Variants of an antibody Fv against a DUF3347 protein

The target is a DUF3347 domain-containing protein from Cyclobacteriaceae.

Target sequence: MKKLFILAAFVFGAFFFQEVKAQIPSIPKMDLQTQVLGALNTFDGLGLSADHESKLKANNQSFTDDIFKVLNSSATDAVKKNQFLDLKKTRQNFLMGLLGQQLLGNYNKSVTNLIKPFKKQLGLAALAF

Starting Fv, numbered sequentially along each chain: VH: QITLKESGPTLVKPTQTLTLTCTVSGFSLTSSEVNWIRQPPGKALEWLGVISPFGYVLYNAAFMSRLTITKDNSKNQVVLTMNNMDPVDTATYYCARDVYNGKSTYIAYWGQGTLVTVSS VL: DIQMTQSPSSLSASVGDRVTITCKASQDVNGDVAWYQQKPGKAPKLLIYDASNRATGVPDRFSGSGYGTDFTFTISSLQPEDIATYFCQQSYSFEDTFGQGTKLEIK

The two are predicted to dock like this:
Amino acid sequence: MKKLFILAAFVFGAFFFQEVKAQIPSIPKMDLQTQVLGALNTFDGLGLSADHESKLKANNQSFTDDIFKVLNSSATDAVKKNQFLDLKKTRQNFLMGLLGQQLLGNYNKSVTNLIKPFKKQLGLAALAF
Amino acid sequence: QITLKESGPTLVKPTQTLTLTCTVSGFSLTSSEVNWIRQPPGKALEWLGVISPFGYVLYNAAFMSRLTITKDNSKNQVVLTMNNMDPVDTATYYCARDVYNGKSTYIAYWGQGTLVTVSS
Amino acid sequence: DIQMTQSPSSLSASVGDRVTITCKASQDVNGDVAWYQQKPGKAPKLLIYDASNRATGVPDRFSGSGYGTDFTFTISSLQPEDIATYFCQQSYSFEDTFGQGTKLEIK
């Protein structure tokens, strides 16, 4: 069923609402991890130097790998929670040193917005963001 | 038609474990997350947690030590287990599905809820 | 977590009145606020999402506005069927949190 706009633009002024049904498709683990890394590597509007982008991309890769290593481990949920909080702390310390307070705030807000569509798919790993 | 329905016991004694089952229809558990939310009588809604299509779970920190959420994709069932029930846990329990509008998610499909009373 | 402080906690108004309910977030949630209507014994019904968009089938008298920390929900002309409790909810953080609710009654 599609409640669509169609906009075969009938010149009659009828307006059709298309309800966007957010179907977050079944995403293989690799696809979810790739989407997280893509969100972390989105630097539009941040004014980063090439050197800062390179260092940030390297940290983003390592952080993402560590996140999914914890997420897929056999540890208890209580242990995973602590591991994600530790990963967040280590990452935020690195980002503060690289970006400084203002740019870190802007970057963290951008990441929060880009992660939002799949934050609940991440489970406990969402705590690291 | 998308539906969710909660089932399980309506009376539980203090210290017992509550098990509730959410049976879903009209969508696949491999494509949508399912939330559990509760509402004590006359009080605010409390989000308890969510299970993702991948089976990853996220819990409200205040309840995490007592909650387990699991699912069986082939049976269209999501199961909430909550240990060590106390009279303050008396509430209507809902399962609910998010909708993603391309920008954000919001909880649009709710089960009718099941009242669980915890008393001696 | 992000607290949503809703006011007033209860409200009594006449049919035809303009009703305004507010929510204040403890930190910036962008526009990630929803408003729900809940009648006694029923599940919540989504009315407004993304602060200002009406869900499908919601009458035009219901509206919302706000960005950041301050959000407003308005019923432009109260109808008898609007007796309910109304909740705001933020979805900016990973844990959804709800306001305490506003119980709306007709005089």

All structures and effects described here come from computational assessment of the interface, and none was measured at the bench.

1. Heavy S52R and Y56R are made together in CDR-H2, and the mutant scores far below the starting Fv, our initial reference. Heavy Ser52 sits against target Gln121 and hydrogen bonds to its backbone, while heavy Tyr56 lies on target Leu32 and Leu71 and hydrogen bonds to target Asn72. With the arginines, the complex cannot be modelled reliably. Two long cations probably suit this partly hydrophobic surface badly, though their effects cannot be separated.

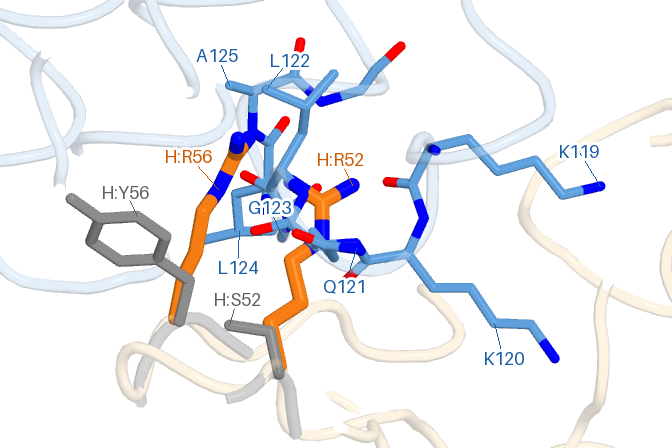
Heavy S52R and Y56R beside target Lys119 through Ala126, with old side chains in gray, new ones in orange and target residues in blue. In every panel, a dashed line is a polar contact in that particular model; some don't hold up in repeat predictions, and the text doesn't count them.

2. The replacement heavy D98W, in CDR-H3, gives a much poorer predicted binder than the reference. The aspartate rests against target Lys120 and forms a salt bridge with it. Tryptophan removes the charge and adds a bulky ring, either of which could explain why no convincing binding mode emerges.

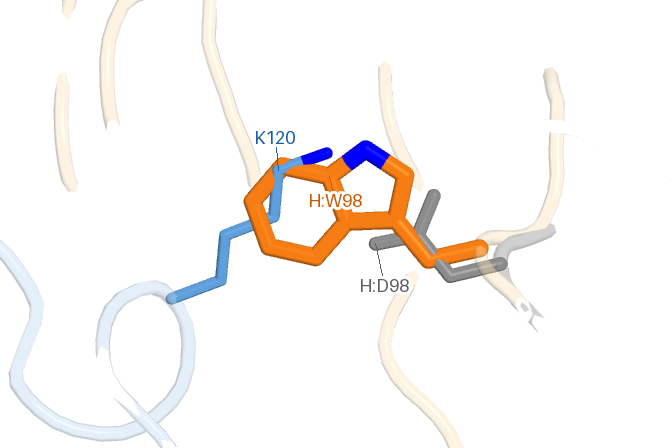
Heavy D98W next to target Lys120.

3. With heavy Y109Q, at the end of CDR-H3, the mutant comes out behind in the prediction. The tyrosine only grazes target Lys21, yet with glutamine the placement of the Fv becomes uncertain. So slight a contact does not explain the result; perhaps the ring helps support its own loop.

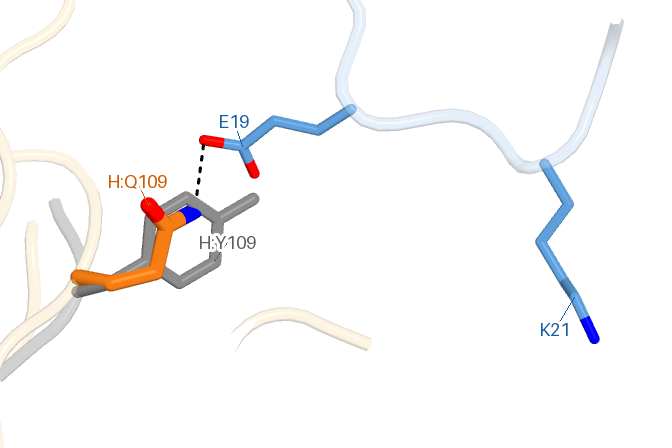
Heavy Y109Q with target Glu19 and Lys21.

4. The CDR-H1 mutant heavy N35E is predicted to bind more weakly than the reference. The asparagine hydrogen bonds to target Lys120, and the glutamate lies against the same lysine in a salt bridge. The Fv shifts, and heavy Tyr100 picks up target Ile27. On paper that looks attractive, but heavy Asp98 and light Asp96 already pair with this lysine, so another carboxylate may crowd too much negative charge around it.

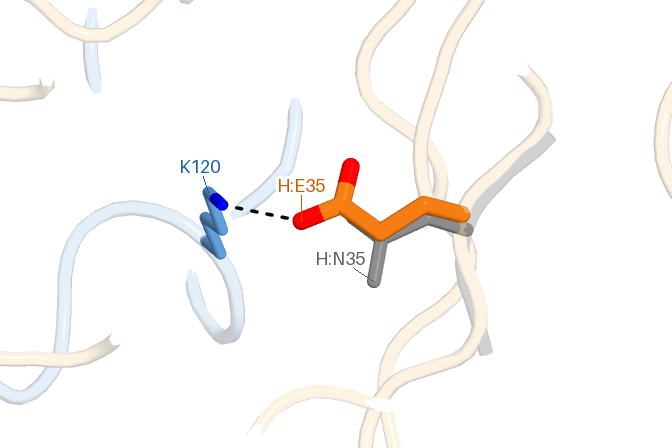
Heavy N35E alongside target Lys120.

5. Light S93G, in CDR-L3, comes out ahead in the prediction and becomes the reference. Serine and glycine both hydrogen bond to target Lys119 through their backbone, so the side chain is not needed for that bond. The gains appear elsewhere: heavy Tyr56 now meets target Leu122, and heavy Tyr59 meets target Asp77. Glycine's small size and backbone freedom may let the whole Fv settle more comfortably.

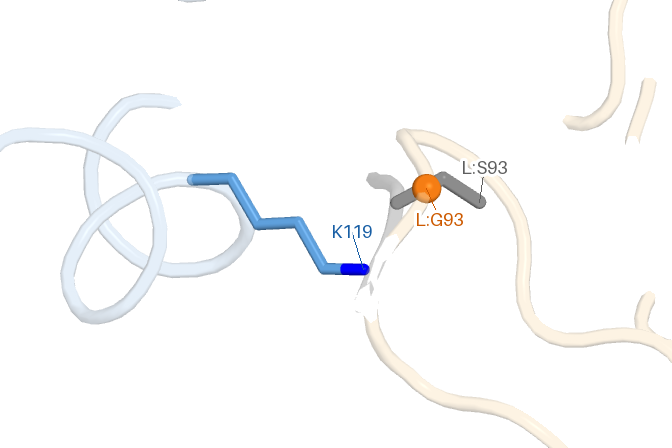
Light S93G with target Lys119.

6. Combining heavy D98F and Y100G in CDR-H3 puts the mutant far below the new reference. In that reference, heavy Asp98 pairs with target Lys120, while heavy Tyr100 lies against target Ile27, Lys29 and Pro117 and shares a main-chain hydrogen bond with the isoleucine. The replacements remove both the charge and the tyrosine's packing surface, and no dependable complex is predicted. This agrees with mutant 2 on the value of the aspartate, but the glycine's share is unknown.

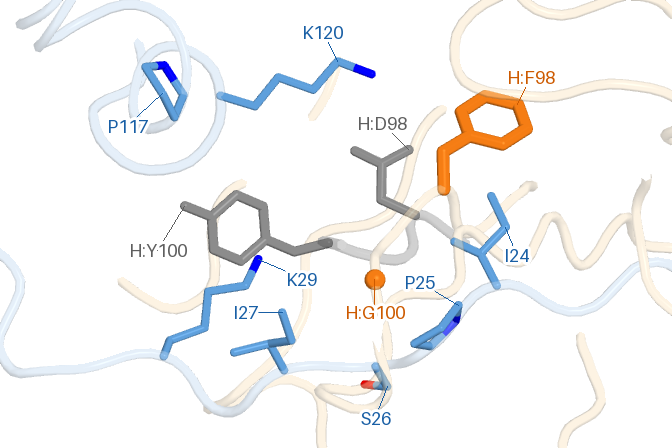
Heavy D98F and Y100G among target residues including Ile27, Lys29, Pro117 and Lys120.

7. Heavy I107M, also in CDR-H3, scores level with the reference and is not kept. Isoleucine and methionine each just brush target Lys120, so this is an exchange of hydrophobic side chains with little direct role at the interface. Heavy Tyr56 loses target Leu32 and heavy Tyr100 loses target Lys29, without evident cost.

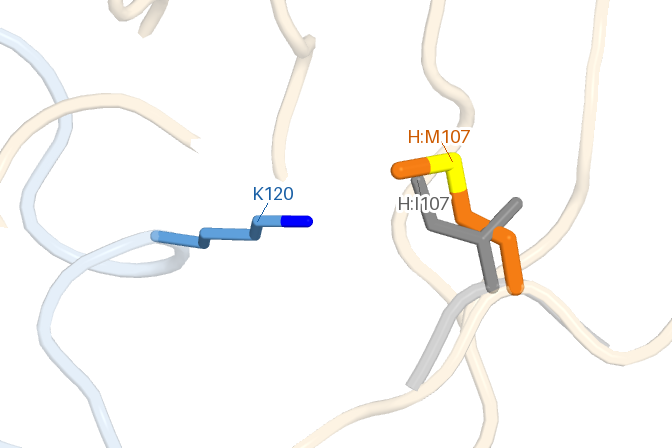
Heavy I107M near target Lys120.

8. In CDR-L1, light D32Y makes a poorer predicted binder. The aspartate forms a salt bridge with target Lys116. The tyrosine instead leans on that lysine and hydrogen bonds to target Asn113, and light Ser91 gains a hydrogen bond to the lysine. These neutral contacts apparently do not repay the loss of the charge pair.

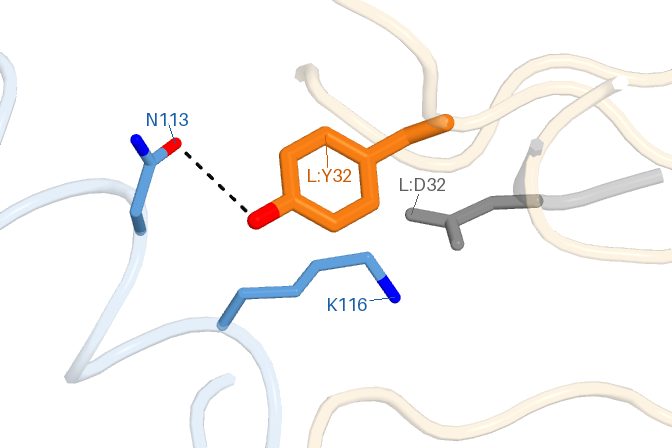
Light D32Y with target Asn113 and Lys116.

9. The replacement light G93E, in CDR-L3, scores below the reference. Its backbone hydrogen bond to target Lys119 survives, but the Fv moves. Light Phe94 gains contact with that lysine, while heavy Tyr56 leaves target Leu32 and heavy Tyr59 loses both its packing and its hydrogen bond with target Asp77. Glycine outranks serine and glutamate alike, which suggests that a side chain here interferes with how the Fv seats.

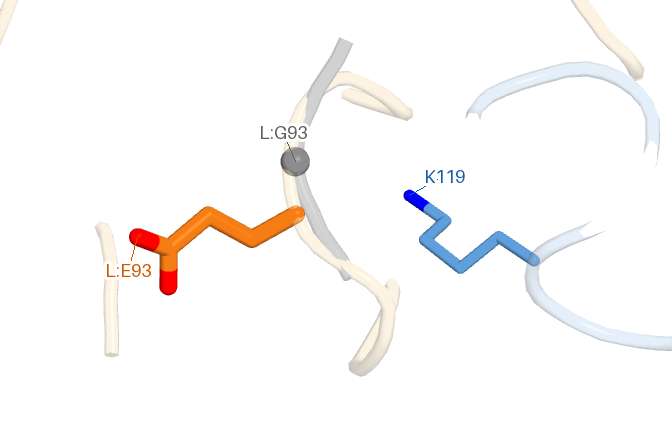
Light G93E beside target Lys119.

10. The mutant carrying light D96W, further along CDR-L3, is predicted to bind much more weakly. In the reference, this aspartate forms salt bridges with both target Lys119 and Lys120. An indole can replace neither, and the model no longer places the Fv with any certainty.

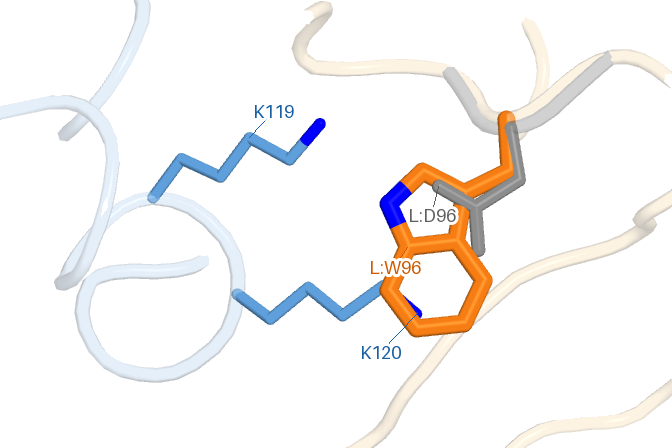
Light D96W with target Lys119 and Lys120.

11. Light D96F puts a smaller aromatic ring at the same position and comes out far behind the reference in the prediction. The charge partner for target Lys119 and Lys120 is again gone, and the docking is again unreliable. The missing carboxylate is the likely common cause, although both rings could also be too large for the site.

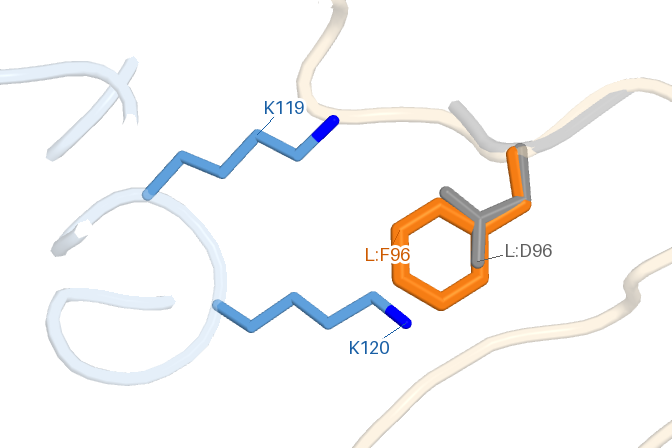
Light D96F next to target Lys119 and Lys120.

12. Heavy Y56D, in CDR-H2, scores far below the reference. The tyrosine covers target Leu32, Leu71 and Leu122 and hydrogen bonds to target Asn72, whereas the aspartate mutant has no well-defined complex. A short, charged side chain presumably cannot cover the leucines and is costly to bury against them. The arginine in mutant 1 is consistent with the same preference for an uncharged ring.

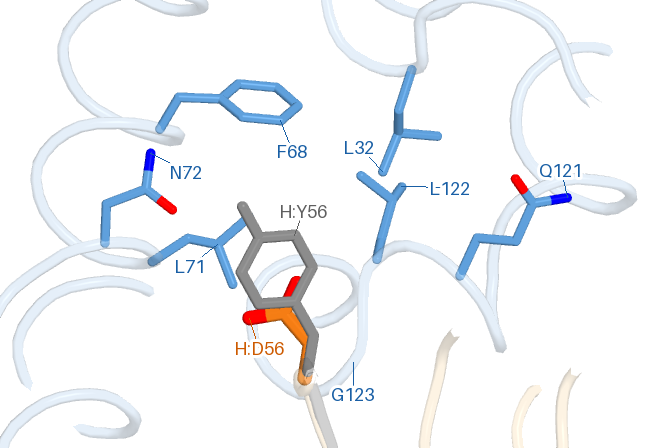
Heavy Y56D amid target residues including Leu32, Phe68, Leu71, Asn72 and Leu122.

13. With light T56Q in CDR-L2, predicted binding is essentially unchanged, and the reference stays. The threonine hydrogen bonds to the backbone of target Gln23, while the glutamine only skims target Glu19, Val20 and Lys21. As the Fv shifts, target Lys29 trades heavy Tyr100 for heavy Phe54, and heavy Tyr56 loses target Leu32. The threonine's hydrogen bond seems to count for little.

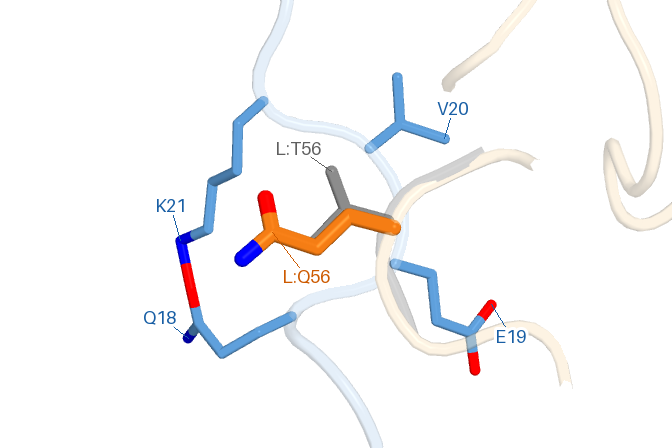
Light T56Q near target Gln18, Glu19, Val20 and Lys21.

14. Heavy T105Y in CDR-H3 and light A55H in CDR-L2 together give a far better predicted binder, and both enter the reference. Heavy Thr105 scarcely reaches target Pro117. The tyrosine hydrogen bonds to the backbone of target Lys116 and Pro117 and lies against target Lys116, Lys119 and Lys120, whose long aliphatic stems suit an aromatic ring. Light Ala55 touches target Ala22, but the histidine has no persistent partner on the target. The Fv repositions, bringing heavy Leu58 onto target Ala126 and heavy Tyr100 onto target Lys116, which also hydrogen bonds to the backbone of heavy Lys103. Heavy Asn35 gives up its bond to target Lys120, and heavy Tyr59 leaves target Asp77. The contacts make the new tyrosine a plausible contributor, but neither replacement is tested alone, so the gain belongs to the pair.

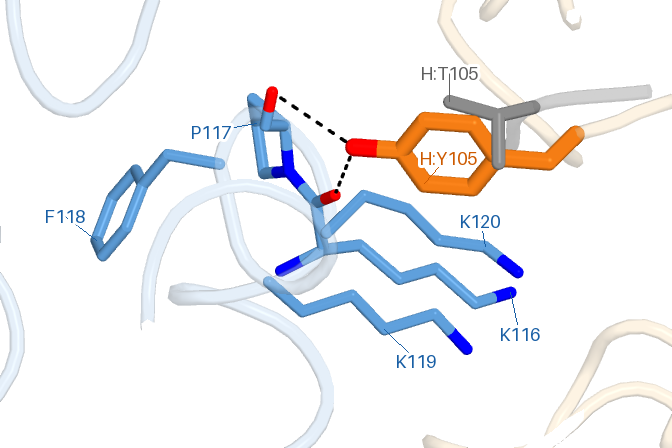
Heavy T105Y beside target Lys116 through Lys120.

15. The CDR-H2 mutant heavy F54L is predicted to bind more tightly than that reference, and the replacement is kept. The phenylalanine contacts target Leu32 and Gln121; the leucine keeps target Leu32 and exchanges the glutamine for target Pro28. A smaller, branched side chain may fit this nonpolar pair more neatly than a flat ring.

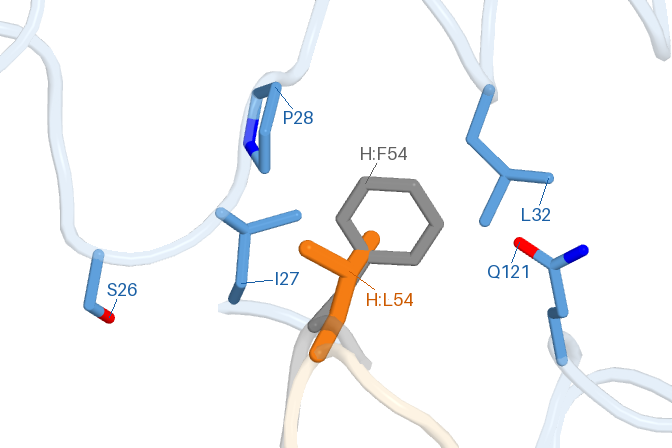
Heavy F54L with target Ser26, Ile27, Pro28, Leu32 and Gln121.

The best design of the series carries heavy F54L and T105Y with light A55H and S93G. It scores far above the starting Fv, and its interface is modelled with confidence.

Final sequence: VH: QITLKESGPTLVKPTQTLTLTCTVSGFSLTSSEVNWIRQPPGKALEWLGVISPLGYVLYNAAFMSRLTITKDNSKNQVVLTMNNMDPVDTATYYCARDVYNGKSYYIAYWGQGTLVTVSS VL: DIQMTQSPSSLSASVGDRVTITCKASQDVNGDVAWYQQKPGKAPKLLIYDASNRHTGVPDRFSGSGYGTDFTFTISSLQPEDIATYFCQQSYGFEDTFGQGTKLEIK

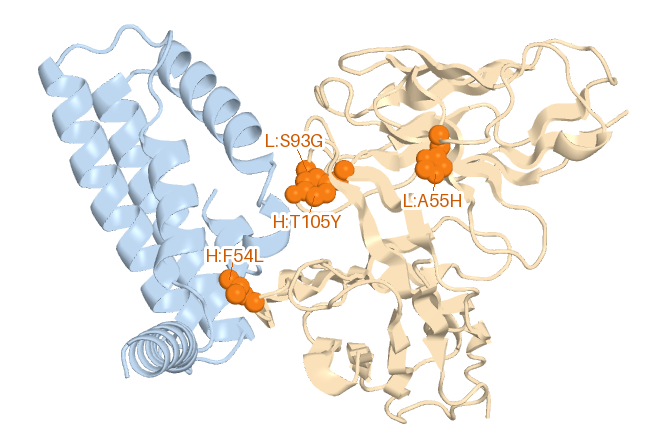
The final complex, with the target in pale blue, the Fv in pale orange and side chains that differ from the start as orange spheres.

Against this target, the predictions favor carboxylates placed at the lysines: heavy Asp98 and light Asp96 at target Lys120, and light Asp32 at target Lys116. Light Asp28 makes a similar pair with target Lys109, though it is never varied. Around target Pro28, Leu32 and Leu71 they favor uncharged packing, with leucine at heavy 54 and tyrosine at heavy 56. They also prefer glycine at light 93, where the backbone makes the contact, and heavy Tyr105 along the lysine stems, in combination with light His55. They disfavor aromatic rings in place of the salt-bridging aspartates, charge at heavy 56, an extra acid at heavy 35 or light 93, and glutamine in place of heavy Tyr109.